The starting design was a 91-residue minibinder directed at an antibiotic biosynthesis monooxygenase from Lactobacillales.

Target sequence: MTIVQTAVFTVDKDYQEAFLEKIKRDVASLKAWPGNLAAEGWQGEDKGDSIEFILLSKWNYKTDFEAWLNRPGHKEGHSDPKTQEVRKHVSRKVSTYKVLAD

Starting binder sequence: NNNYPGLTPGMVQAIAELAVRVLTRMQRQAGQQPQPPGEQEHYNRRVRRWARRQLREAPELLLDWLIEQARDDPEAQQRLIRLRAEYRRRQ

This is the structural model for those sequences.
Amino acid sequence: MTIVQTAVFTVDKDYQEAFLEKIKRDVASLKAWPGNLAAEGWQGEDKGDSIEFILLSKWNYKTDFEAWLNRPGHKEGHSDPKTQEVRKHVSRKVSTYKVLAD
Amino acid sequence: NNNYPGLTPGMVQAIAELAVRVLTRMQRQAGQQPQPPGEQEHYNRRVRRWARRQLREAPELLLDWLIEQARDDPEAQQRLIRLRAEYRRRQ
Repeated sequence: MTIVQTAVFTVDKDYQEAFLEKIKRDVASLKAWPGNLAAEGWQGEDKGDSIEFILLSKWNYKTDFEAWLNRPGHKEGHSDPKTQEVRKHVSRKVSTYKVLAD
Repeated sequence: NNNYPGLTPGMVQAIAELAVRVLTRMQRQAGQQPQPPGEQEHYNRRVRRWARRQLREAPELLLDWLIEQARDDPEAQQRLIRLRAEYRRRQ
């Protein structure tokens, strides 16, 4: 069953550039992951104080996405103080969708 | 990109096959239906290619990760632990 995984991020505008670099890194790592069918990063419209980003990925198996979430080296990056500071200014909503037609 | 510092060709092959075993076991435990043989072969080839890339860039990170993912497969986990010990000894 093909699925699309989305992560919608609302990011304080002052952290827009740092977050853009995170999205680029995540898309590259998703595309390299075994079982990934596609990955994209989307930037939404400017809402004044914040901006929305969407990380989108397509998979045949949700377990491959879940393994990517816990990929080698990922936990070490979360311990970085600069990453932790950016996280304070980002909210995230994760959703999974079945692909009905493509 | 045939250079795998600290690893023999035999170690590289064994780790790549263990990566296939670990990832395919995870799919079965999550209730995934078996893929047709051709699609499974394609997936396995992608896993081996991915694993070999990780071994060129950060071998110990891959080994640590595979060992953790293999906790429900003691035979695979023990083989990976022995391979990590050999890698560490060769450093």

The binder's first helix and the following loop lay against target Tyr61, Thr63 and Asp64. Its second helix gathered Tyr43, Arg46, Val47 and Trp50 around Pro34, in a target loop. From the third helix, binder Trp65 reached target Trp33, Ala67 and Asn70 through Pro72. All structures and outcomes were computed, and none was tested by experiment.

## Round 1: Position 32

Swapping binder glutamine 32 to alanine was predicted to be harmless, with no clear gain. Both side chains rested against target Tyr61, suggesting that this loop position did not need the amide. The starting design remained the reference, the best design so far.

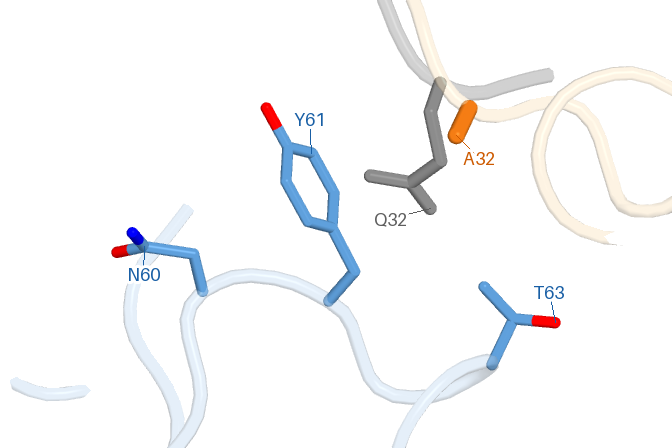
Glutamine 32 (gray) to alanine (orange), with target Asn60, Tyr61 and Thr63 in blue. Dashes in these pictures mark polar contacts in a single prediction; some don't hold up in repeat predictions, and the text doesn't count them.

## Round 2: Position 32

Changing binder glutamine 32 to valine was far superior by the score and gave a new reference. Valine still met target Tyr61, and its branched hydrocarbon may suit the ring better than polar glutamine or small alanine. The gain came although binder Gln35 left that ring and binder Tyr43 lost its hydrogen bond to target Asp64.

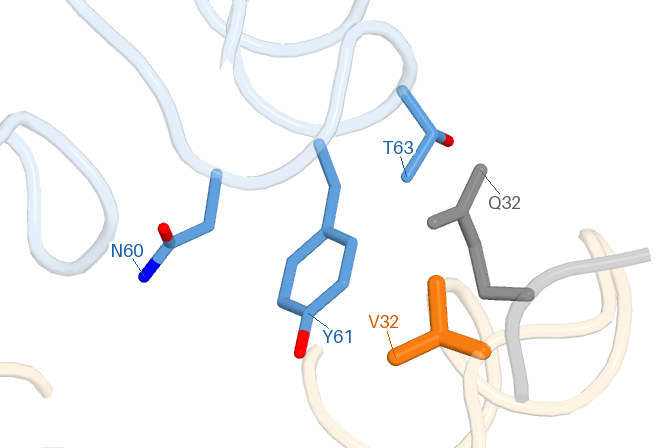
Glutamine 32 to valine, beside target Asn60, Tyr61 and Thr63.

## Round 3: Position 46

The swap of binder arginine 46 to threonine was predicted to be very harmful. Arginine had hydrogen-bonded to the backbone of target Lys31, Trp33, Pro34 and Asn36, whereas threonine, probably too short, kept only the packing against Pro34. Binder Gln35 and Tyr43 gained contacts, while binder Gln27, Ala30 and Trp50 lost some.

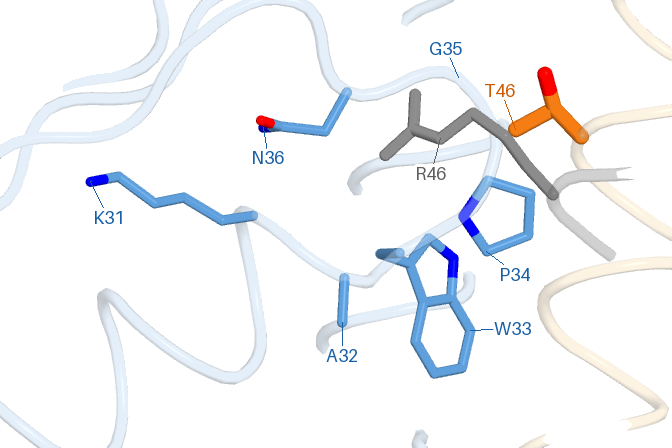
Arginine 46 to threonine, with target Lys31 through Asn36.

## Round 4: Position 46

With binder arginine 46 changed to phenylalanine, the design was far inferior by the score. It could not be placed reliably on the target. A phenyl ring donates no hydrogen bonds, so losing arginine's links to the target backbone was a likely cause.

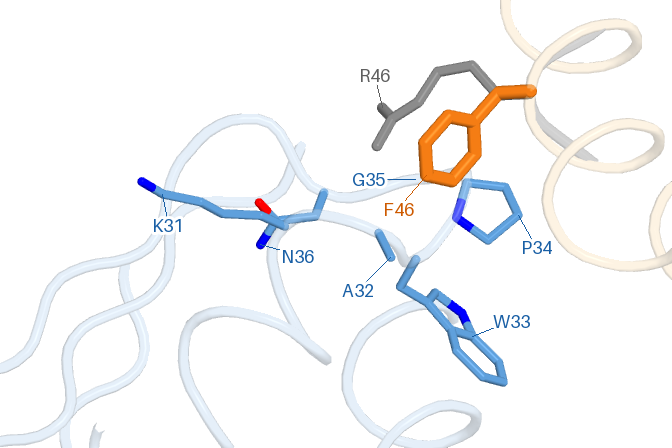
Arginine 46 to phenylalanine, overlaid on the earlier pose beside target Lys31 through Asn36.

## Round 5: Position 65

Swapping binder tryptophan 65 to valine was predicted to be severely harmful. Tryptophan had lain against target Trp33, Arg71 and Pro72 and hydrogen-bonded to the backbone of Asn70. Valine offers neither a broad ring nor a side-chain donor, which may explain why the variant's placement was uncertain.

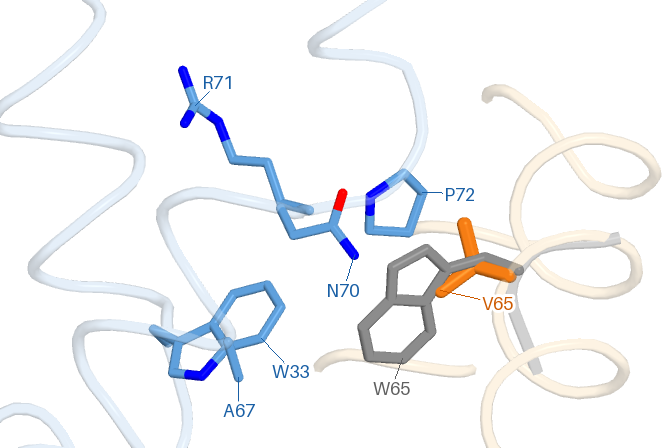
Tryptophan 65 to valine, overlaid on the earlier pose near target Trp33, Ala67 and Asn70 through Pro72.

## Round 6: Position 46

Binder arginine 46 to lysine was far inferior by the score. Lysine preserved the positive charge and the contact with target Pro34, but made none of the backbone hydrogen bonds. The target loop therefore seemed to need arginine's flat guanidinium group, which can donate to several carbonyls at once.

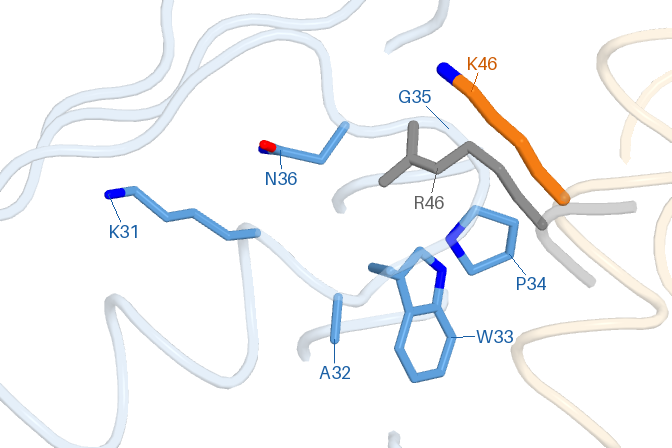
Arginine 46 to lysine, alongside target Lys31 through Asn36.

## Round 7: Position 62

In the binder's third helix, leucine 62 to tyrosine was predicted to be very harmful. Leucine had only grazed target Pro72, and no dependable complex emerged with tyrosine. So slight a contact did not explain the loss.

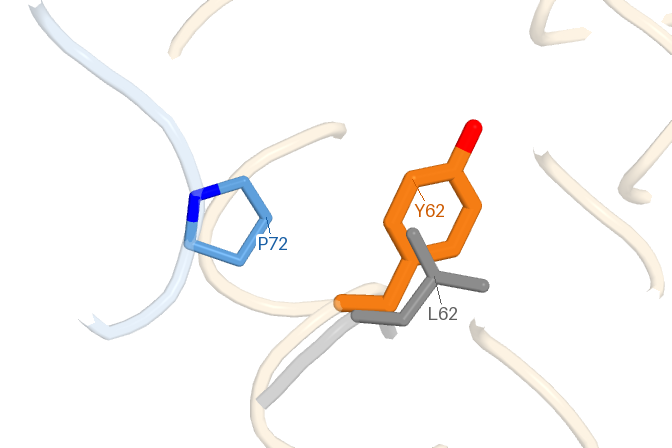
Leucine 62 to tyrosine, near target Pro72.

## Round 8: Position 46

Changing binder arginine 46 to valine left the design far inferior by the score. Its binding arrangement was unresolved. Valine's short, nonpolar side chain presumably could not replace the hydrogen bonds around target Pro34.

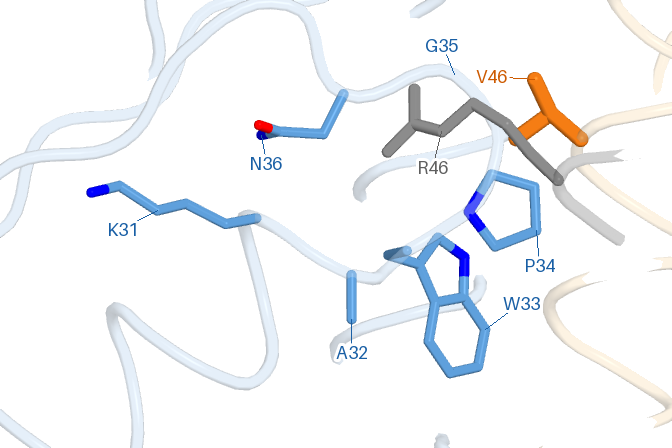
Arginine 46 to valine, with target Lys31 through Asn36.

## Round 9: Position 30

In the binder's first helix, alanine 30 to glutamine was predicted to be strongly harmful. Alanine's methyl group had sat against target Thr63. A longer side chain may have crowded that spot, though there was no trustworthy model of the variant complex to confirm this.

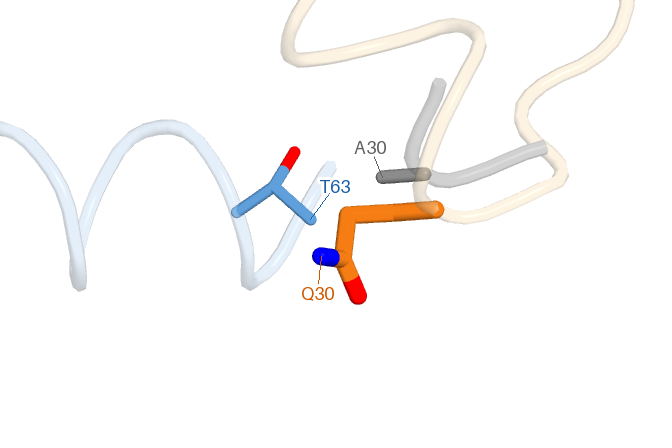
Alanine 30 to glutamine, beside target Thr63.

## Round 10: Position 54

Glutamine 54 to phenylalanine, in the binder's second helix, was far inferior by the score. Glutamine had made no consistent contact with the target, and the variant could not be positioned with confidence. The contacts left this result unexplained.

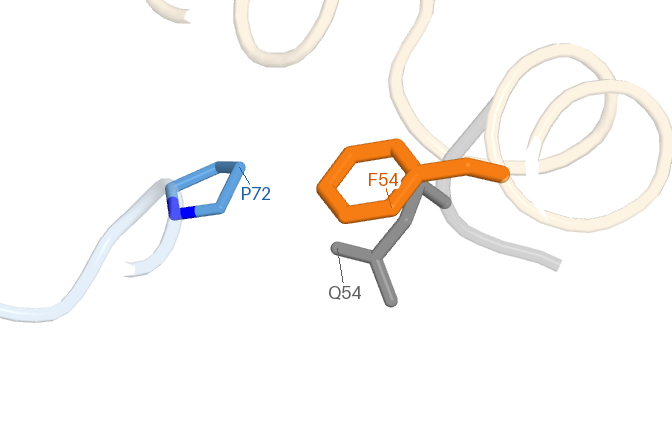
Glutamine 54 to phenylalanine, shown with target Pro72.

## Round 11: Position 23

Swapping leucine 23 to methionine in the binder's first helix was predicted to be helpful, and it joined Val32 in the reference. Leucine had merely brushed target Pro34, while methionine settled against both Trp33 and Pro34. Its longer, flexible chain probably reached these nonpolar rings more easily.

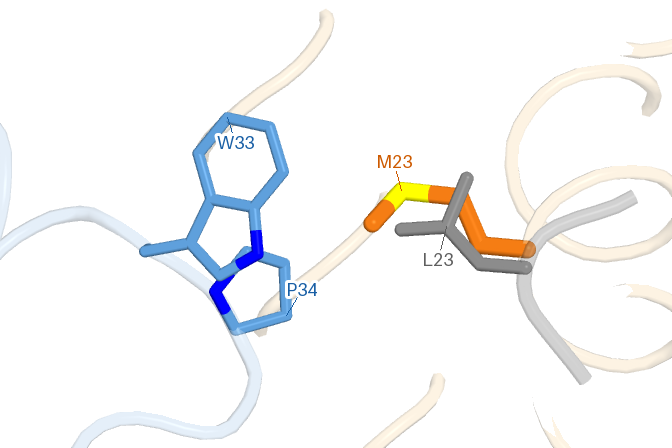
Leucine 23 to methionine, with target Trp33 and Pro34.

## Round 12: Position 43

Binder tyrosine 43 to phenylalanine was predicted to be very harmful. Tyrosine had rested on target Pro34 and Gly35, and without its hydroxyl the complex became uncertain. The hydroxyl appeared to matter, but the contacts did not show why, since the reference already lacked its hydrogen bond to target Asp64.

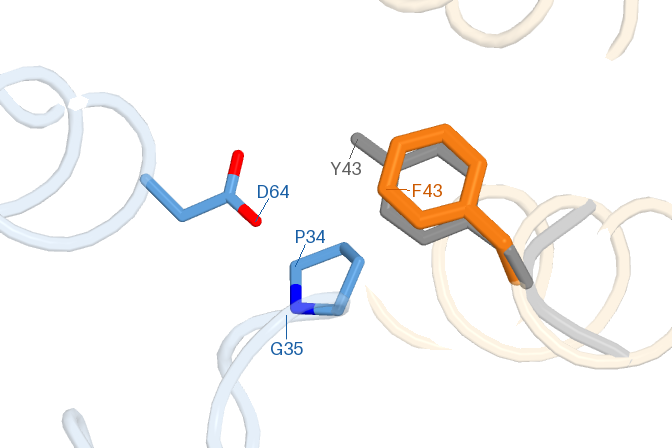
Tyrosine 43 to phenylalanine, overlaid on the earlier pose near target Pro34, Gly35 and Asp64.

## Round 13: Position 23

Changing binder methionine 23 to valine produced a design far inferior by the score. No reliable placement was found. Valine is shorter than either leucine or methionine, consistent with a need to reach target Trp33 and Pro34.

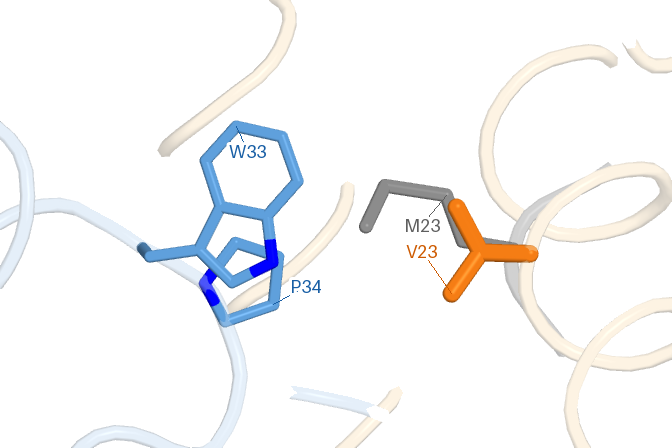
Methionine 23 to valine, beside target Trp33 and Pro34.

## Round 14: Position 46

The swap of binder arginine 46 to serine was predicted to be highly harmful. Serine only skimmed target Pro34 and Gly35, its hydroxyl apparently too distant to take over the backbone hydrogen bonds. Binder Gln27 and Tyr43 gained contacts with target Thr63 and Asp64, respectively, while binder Ala30 lost its contact.

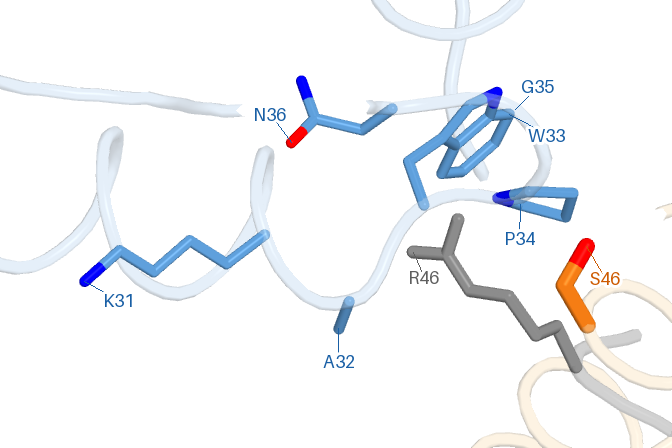
Arginine 46 to serine, with target Lys31 through Asn36.

## Round 15: Position 46

Binder arginine 46 to glycine was far inferior by the score. The hydrogen bonds disappeared, leaving a faint contact with target Pro34, and glycine may also have loosened the helix. Binder Met23, Gln27 and Ala30 lost contacts, and gains at binder Tyr43 and Trp65 did not compensate.

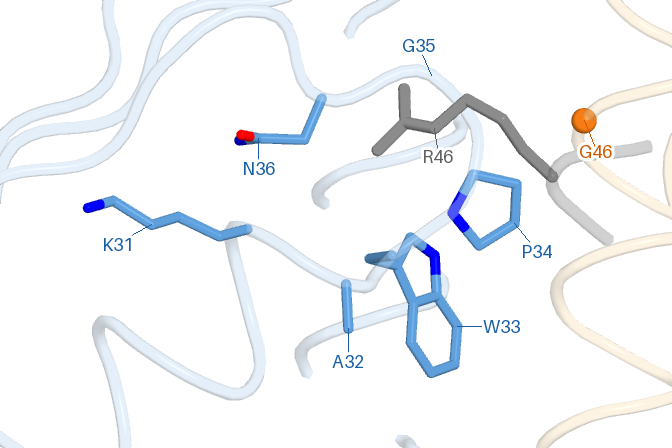
Arginine 46 to glycine, alongside target Lys31 through Asn36.

## Round 16: Position 27

In the binder's first helix, glutamine 27 to arginine was predicted to be very helpful, and the variant became the reference. Glutamine's hydrogen bond to target Asp64 gave way to a salt bridge, and arginine also lay against target Tyr61. Pairing opposite charges while covering the ring plausibly accounted for the gain.

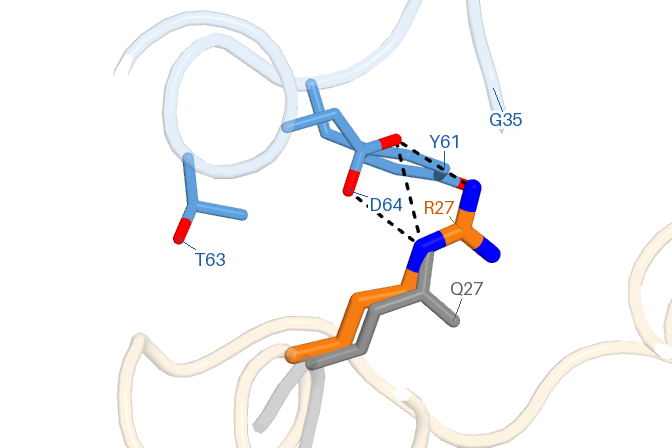
Glutamine 27 to arginine, with target Gly35, Tyr61, Thr63 and Asp64.

## The final design and what the predictions favored

The best design combined leucine 23 to methionine, glutamine 27 to arginine and glutamine 32 to valine. It was far superior to the start by the score. Its confidently modelled interface also placed binder Leu61 against target Gly73 and Glu76.

Final binder sequence: NNNYPGLTPGMVQAIAELAVRVMTRMRRQAGVQPQPPGEQEHYNRRVRRWARRQLREAPELLLDWLIEQARDDPEAQQRLIRLRAEYRRRQ

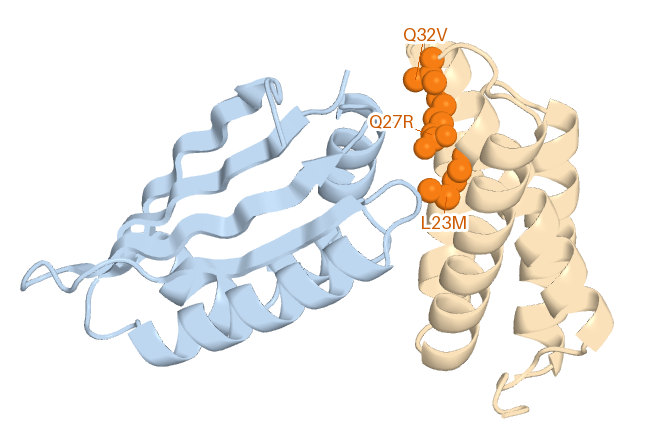
The final complex, with the target pale blue, the binder pale orange and side chains that differ from the start as orange spheres.

The predictions favored a binder that surrounded the target's Trp33 and Pro34 with nonpolar surface while hydrogen-bonding to the nearby backbone. On the binder, this meant arginine at 46, the reach of methionine at 23, tyrosine with its hydroxyl at 43 and a broad tryptophan at 65. Binder Val47 and Trp50 added packing but were never varied. Opposite target Tyr61, Thr63 and Asp64, the preferred binder residues were a positively charged arginine at 27, a small alanine at 30 and a compact, hydrophobic valine at 32.

The predictions argued against every tested replacement of binder Arg46, even lysine, and against valine at 23 or 65, glutamine at 30 and phenylalanine at 43. They also disfavored the aromatic swaps at binder positions 54 and 62, where the original side chains had little contact with the target.